Shaping a nanobody against a Bastillevirus tRNA methyltransferase

A tryptophan on a loop of the target, a Bastillevirus tRNA (cytosine34-2′-O)-methyltransferase, offers its broad ring to several residues of the starting nanobody. Every structure and binding effect here is a model's prediction, and none is measured.

Target sequence: MAGRDEIKNLTWQEAKEYMRRGKIVRHDSWSGYQNLWIMTGSEIAKQFSWGFGEMVGEPYIQDTYVYQDKKNRIHFGKKPPKSLRKDNDWIVCGTWTDKR

Starting nanobody: QVQLQESGGGLVQAGGSLRLSCAASGSIFSDNIMGWYRQAPGKEREFVATITSDGFIVYADSVKGRFTISRDNAKNTVYLQMNSLKPEDTAVYYCAVMDLWTFLRRNAEPYWGQGTQVTVSS

Predicted complex (target, then binder):
């Protein structure tokens, strides 16, 4: 599955657009678990309901970068280093979806 | 197997301040999200603020600029500094914690504290 129908050689702006459409991207220099995606504010807000259904008015939350590092740790709200944002070495490598 | 202990609630006049604390103990991954929720009498539980172990913060619009969330990762403790309190902030405040992978997959319940009462008088 990996590599089939890959969309690659993306600029950072193009990679952001794919992430806004629910795709997972990586930089060509990355390895292992390194992936980047955007969770929409709506997706994050849904987590605050945590199966209770009792919450009134979901919070407004901005769309947020989510980065998985080499050691499979999760980081929110961090852009890639500027050096990686100035080239066209971005690749679509998956689709982000919530598990149910 | 995770326990949350909240403290710092009480009675305060409008315009006053309180600082809530919540320590998590037990088996929790270092990559987690902690937060504060509140429930006023006759109302459903409401999101207040969250903070991830990496320092990503979200606030409810109703508390932005008045409340500040912070944490001490070495102690697995989250804090809520509540300034400029209003009567509508009166509620039981609950601490919650979830590991980040569970949070991302939306496939488990958070751990909840027992709550601490905050009462803001006019």

Numbering runs sequentially along each chain, without an antibody scheme. That tryptophan is the target's Trp50, near its helical Gln47 and Phe48 and a strand running from Asn72 to Phe76. Mutations are always in the nanobody, and each variant is built on and compared with the best design so far.

What is the call on leucine in place of Asp54 with tyrosine in place of Phe56, both in CDR2?

Result: Cut; predicted binding worsens sharply. Asp54 hydrogen-bonds to the target's His75, and Phe56 rests against its Thr64 and Phe76. Leucine cannot make that bond and tyrosine adds a hydroxyl, but no reliable pose emerges to show which matters.

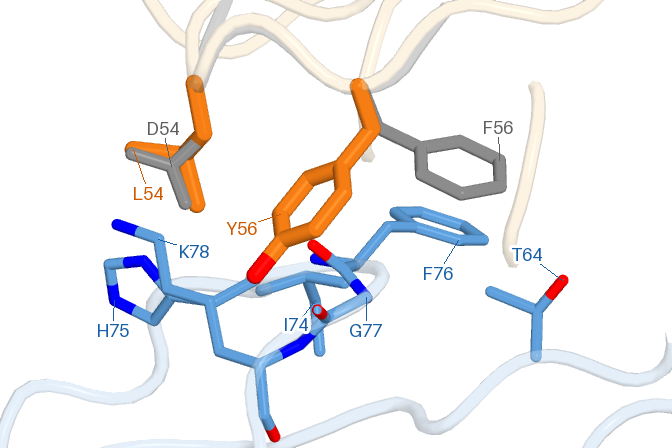
Leucine at 54 and tyrosine at 56, overlaid on the earlier pose near His75 and Phe76, with old side chains gray, new ones orange and target residues blue. Each close-up shows one of several predicted models, with close polar atoms joined by dashes; a bond that most other predictions lack is treated as absent in the text.

Should isoleucine in place of Phe56 with tyrosine in place of CDR3's Met98 be prioritized?

Result: No; predicted binding falls steeply. The pair removes a flat ring from the target's Phe76 and a flexible chain from its Trp50. Either could spoil the fit, and the model cannot place this variant with confidence.

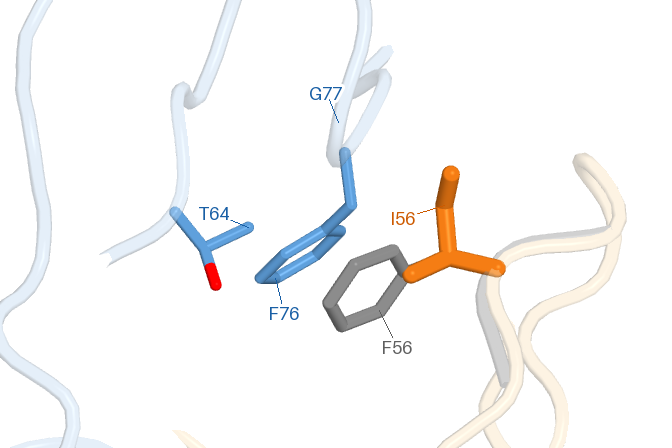
Isoleucine at 56, overlaid on the earlier pose near Thr64 and Phe76.

How does tyrosine in place of Asp54 affect the bound state?

Result: Its predicted stability is about unaltered, so Asp54 stays. Tyrosine gives up the hydrogen bond to the target's His75 but lies against both His75 and Arg73, which may compensate.

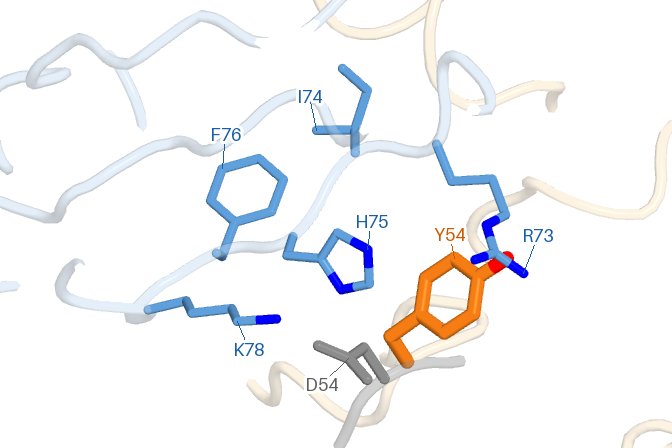
Tyrosine at 54 beside Arg73 and His75.

Does glutamate in place of CDR1's Asp31 with leucine in place of CDR3's Arg105 sacrifice binding strength?

Result: No, predicted strength is roughly preserved, and neither mutation is adopted. Glutamate touches the target's Arg73 as aspartate does. Leucine reaches its Trp96, where arginine has no lasting contact, but a nanobody backbone bond to Gln47 disappears.

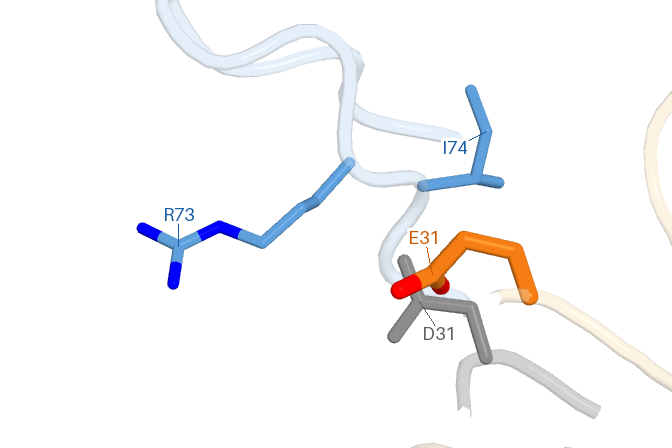
Glutamate at 31 beside Arg73 and Ile74.

Keep or cut isoleucine in place of Leu100, in CDR3?

Result: Keep; predicted binding improves. Both side chains sit against the target's Ile74 and Phe76. Isoleucine branches nearer the backbone and may settle the loop: the nanobody's Leu104 gains a backbone hydrogen bond to Gln47. Its Asp31 also trades contact with Arg73 for a bond to the Ile74 backbone.

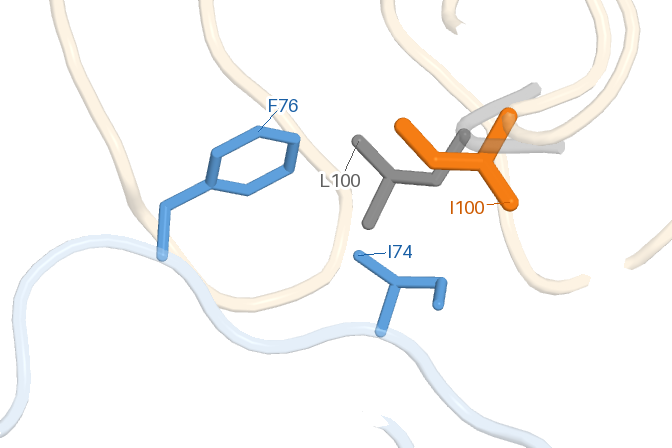
Isoleucine at 100 beside Ile74 and Phe76.

Does alanine in place of CDR2's Val58 with glutamine in place of CDR3's Glu109 deserve priority?

Result: No; predicted binding falls. Valine meets the target's Phe48, Pro59 and Ile61, and the smaller alanine loses Pro59. Glutamine only grazes Trp50 and Gly51, where glutamate has no regular partner. Thinner hydrophobic packing is a plausible cause, though it is not isolated.

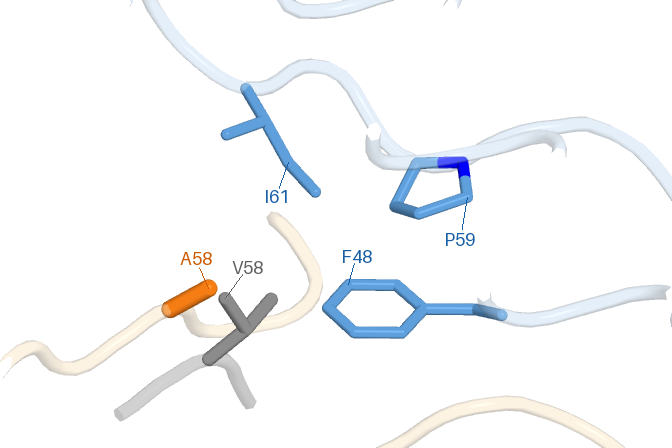
Alanine at 58 beside Phe48, Pro59 and Ile61.

What do histidine in place of Leu104 and methionine in place of Glu109, both in CDR3, do to the bound state?

Result: It is predicted to be strongly destabilised, with no dependable pose. Leu104 nestles among the target's Met39, Ile74, Phe76 and Trp96. A polar ring probably suits that greasy pocket poorly, although methionine may contribute.

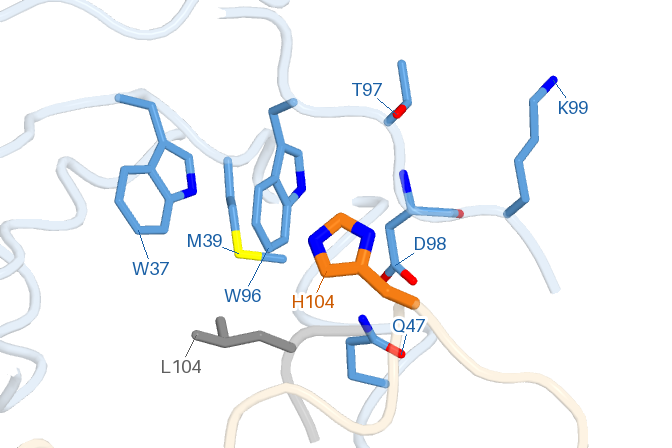
Histidine at 104, overlaid on the earlier pose near Met39 and Trp96.

Does arginine in place of Asp31 cost binding strength?

Result: Yes, predicted strength drops, and Asp31 stays. The hydrogen bond moves from the target's Ile74 backbone to that of Asn72. Arginine also lies against Arg73, where like charges may repel.

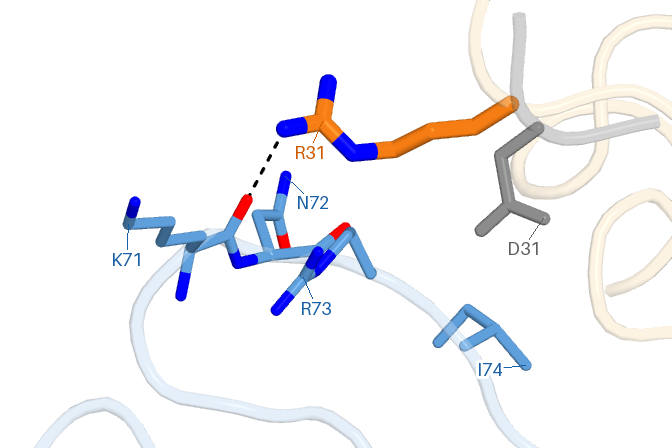
Arginine at 31 beside Asn72, Arg73 and Ile74.

What is the call on asparagine in place of Asp31 with leucine in place of CDR3's Phe103?

Result: Keep both; predicted binding improves. Asparagine retains the bond to the target's Ile74 backbone and adds contact with Arg73. Leucine touches Gln47 and Phe48, as phenylalanine does, and also Trp50. The added packing may outweigh the loss of backbone bonds from positions 103 and 104 to Gln47, but neither mutation can be credited alone.

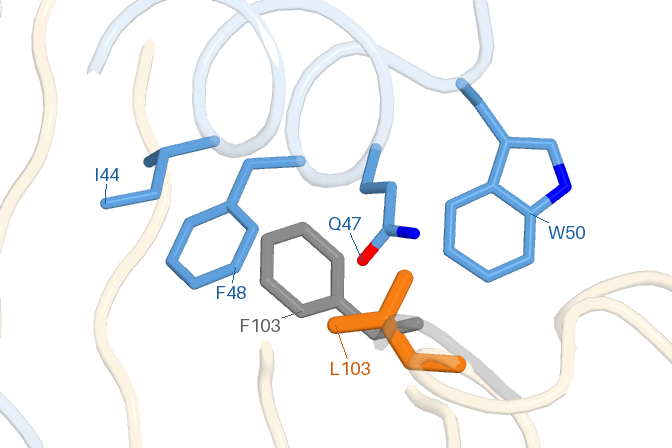
Leucine at 103 beside Gln47, Phe48 and Trp50.

Should methionine in place of Phe56 with glutamate in place of CDR3's Trp101 be prioritized?

Result: No; predicted binding falls steeply, and the pose is uncertain. Phe56 now touches the target's Ile44, Phe48, Thr64 and Phe76, while Trp101 covers Gln68, Asn72 and Ile74 and bonds to the Asn72 backbone. Losing both rings likely strips away much of this packing.

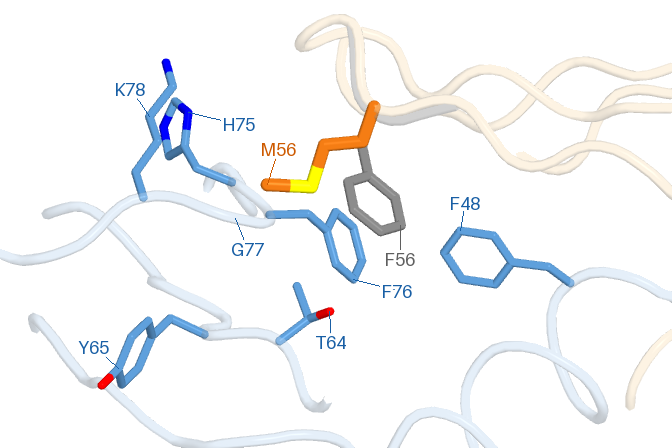
Methionine at 56, overlaid on the earlier pose near Phe48, Thr64 and Phe76.

How does the bound state respond to tyrosine in place of Trp101 with tryptophan in place of CDR3's Arg106?

Result: It is predicted to be destabilised. Tyrosine merely brushes the target's Gln68 and Asn72, losing Ile74 and the backbone bond. The new tryptophan fails to keep arginine's contact with Gln47. Either loss could explain the decline.

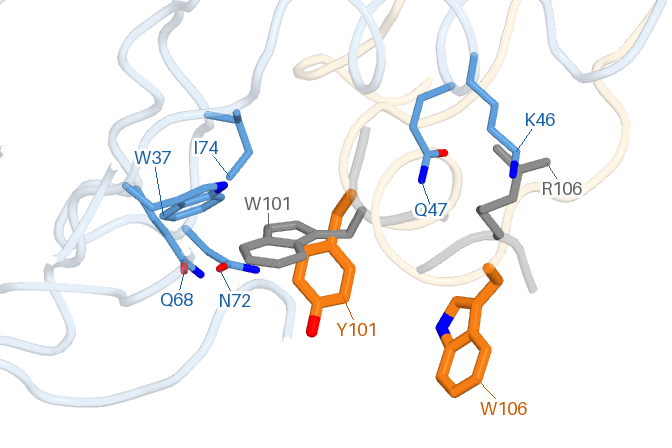
Tyrosine at 101 and tryptophan at 106 near Gln47, Gln68 and Asn72.

Does asparagine in place of Asp54 with isoleucine in place of Leu104 sacrifice strength?

Result: Yes, heavily in the prediction, and no trustworthy pose remains. Asp54 now touches the target's His75 and bonds to the Phe76 backbone. Asparagine removes its charge, while isoleucine alters the branching beside Met39, Ile74 and Trp96. Mild as they look, one or both are poorly tolerated.

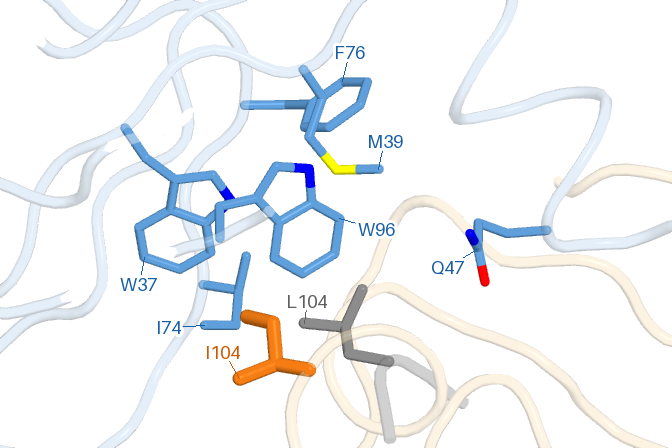
Isoleucine at 104 near Met39, Ile74 and Trp96.

Keep or cut serine in place of Asp54 with tyrosine in place of Leu104?

Result: Cut; predicted binding worsens sharply. Serine may fall short of the target's Phe76 backbone, and tyrosine may crowd leucine's pocket. Without a settled pose, both remain conjectures.

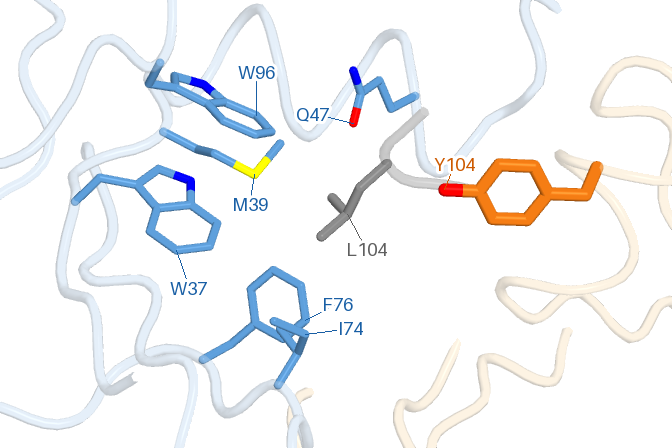
Tyrosine at 104, overlaid on the earlier pose near Met39, Phe76 and Trp96.

Does lysine in place of Asp54 deserve priority?

Result: No; predicted binding falls steeply from this mutation alone, leaving no reliable pose. Lysine cannot accept a hydrogen bond as aspartate does, and it brings positive charge near the target's Arg73 and His75. Since neutral tyrosine is tolerated in the starting design, the charge seems the likelier problem.

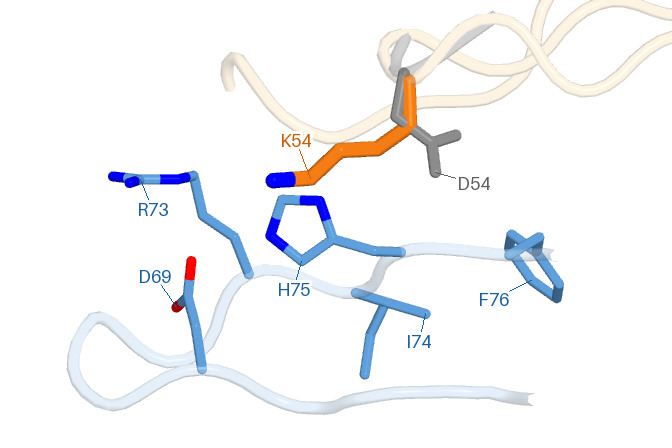
Lysine at 54, overlaid on the earlier pose near Arg73, His75 and Phe76.

What is the impact of glutamate in place of CDR1's Ile33 with alanine in place of CDR2's Thr50?

Result: The bound state is predicted to be stabilised, and both are carried forward. Position 33 still rests on the target's Phe48 and position 50 still only skims it, so their own contacts explain little. The framework may seat better: its Tyr37 gains the target's Trp50, and its Phe47 gains Met55 and a backbone-to-backbone bond with Phe52. Meanwhile, Trp101 loses its bond to Asn72.

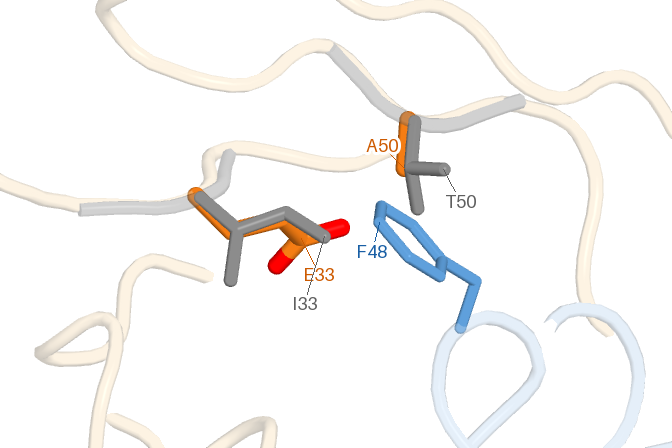
Glutamate at 33 and alanine at 50 beside Phe48.

Does asparagine in place of Arg106 with proline in place of Ala108, both in CDR3, cost strength?

Result: Yes, predicted strength drops greatly. Arginine spans the target's Gln47 and Trp50, while asparagine reaches only Gln47. Proline presses on Trp50 more than alanine does, but may distort the loop. The nanobody's Thr102 leaves Trp50, and the backbone bonds from Leu103 and Leu104 to Gln47, present again in the best design so far, are lost.

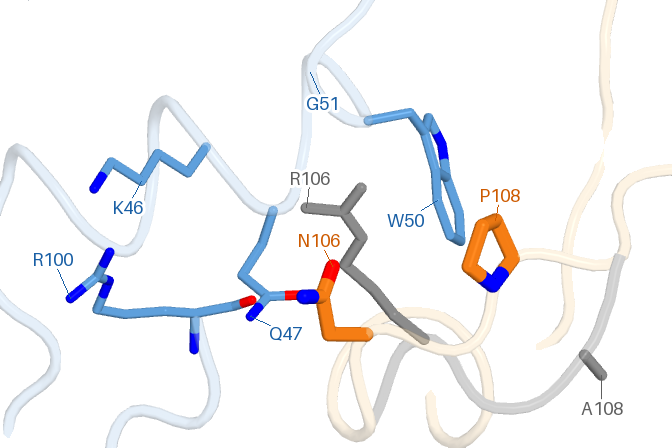
Asparagine at 106 and proline at 108 near Gln47 and Trp50.

What is the call on leucine in place of Ile100 with leucine in place of Trp101?

Result: Indifferent; predicted binding is about flat, and neither is adopted. Position 100 keeps the target's Phe76 but loses Ile74, and position 101 trades Gln68, Ile74 and Trp96 for Asn72. New hydrogen bonds from the nanobody's Glu33 to Gln47 and Trp50 may offset these losses.

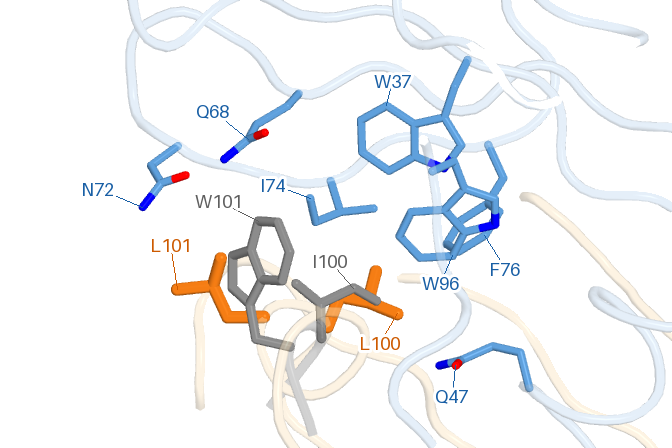
Leucines at 100 and 101 near Asn72, Ile74 and Phe76.

The best design overall carries Asn31, Glu33, Ala50, Ile100 and Leu103. Its modelled interface is confident, and it is predicted to bind far better than the start.

Final nanobody: QVQLQESGGGLVQAGGSLRLSCAASGSIFSNNEMGWYRQAPGKEREFVAAITSDGFIVYADSVKGRFTISRDNAKNTVYLQMNSLKPEDTAVYYCAVMDIWTLLRRNAEPYWGQGTQVTVSS

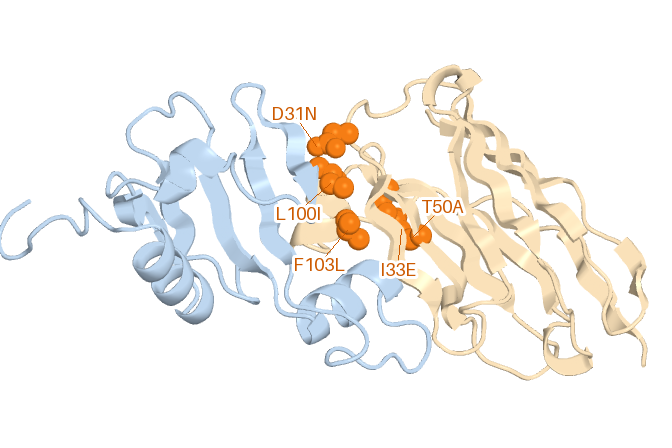
The final complex, with the target pale blue, the nanobody pale orange and side chains that differ from the start as orange spheres.

Against this target, the predictions favor well-fitted hydrophobic side chains: isoleucine at 100 against the target's Ile74 and Phe76, leucine at 104 by Met39 and Trp96, and phenylalanine at 56 by Phe48 and Phe76. Every variant replacing Leu104 or Phe56 fares far worse, though each carries a second mutation. Trp101 adds broad contact but appears replaceable in some settings.

The favored design also surrounds the target's Trp50 with Tyr37, Met98, Thr102, Arg106 and Pro110, covers Phe52 with framework residues, and bonds to Gln47 through the CDR3 backbone. Short polar side chains, Asn31 and Asp54, suit the target's backbone at Ile74 and Phe76. The predictions argue against positive charge at 31 or 54 and, less directly, against shrinking Val58 or disturbing the loop around Arg106.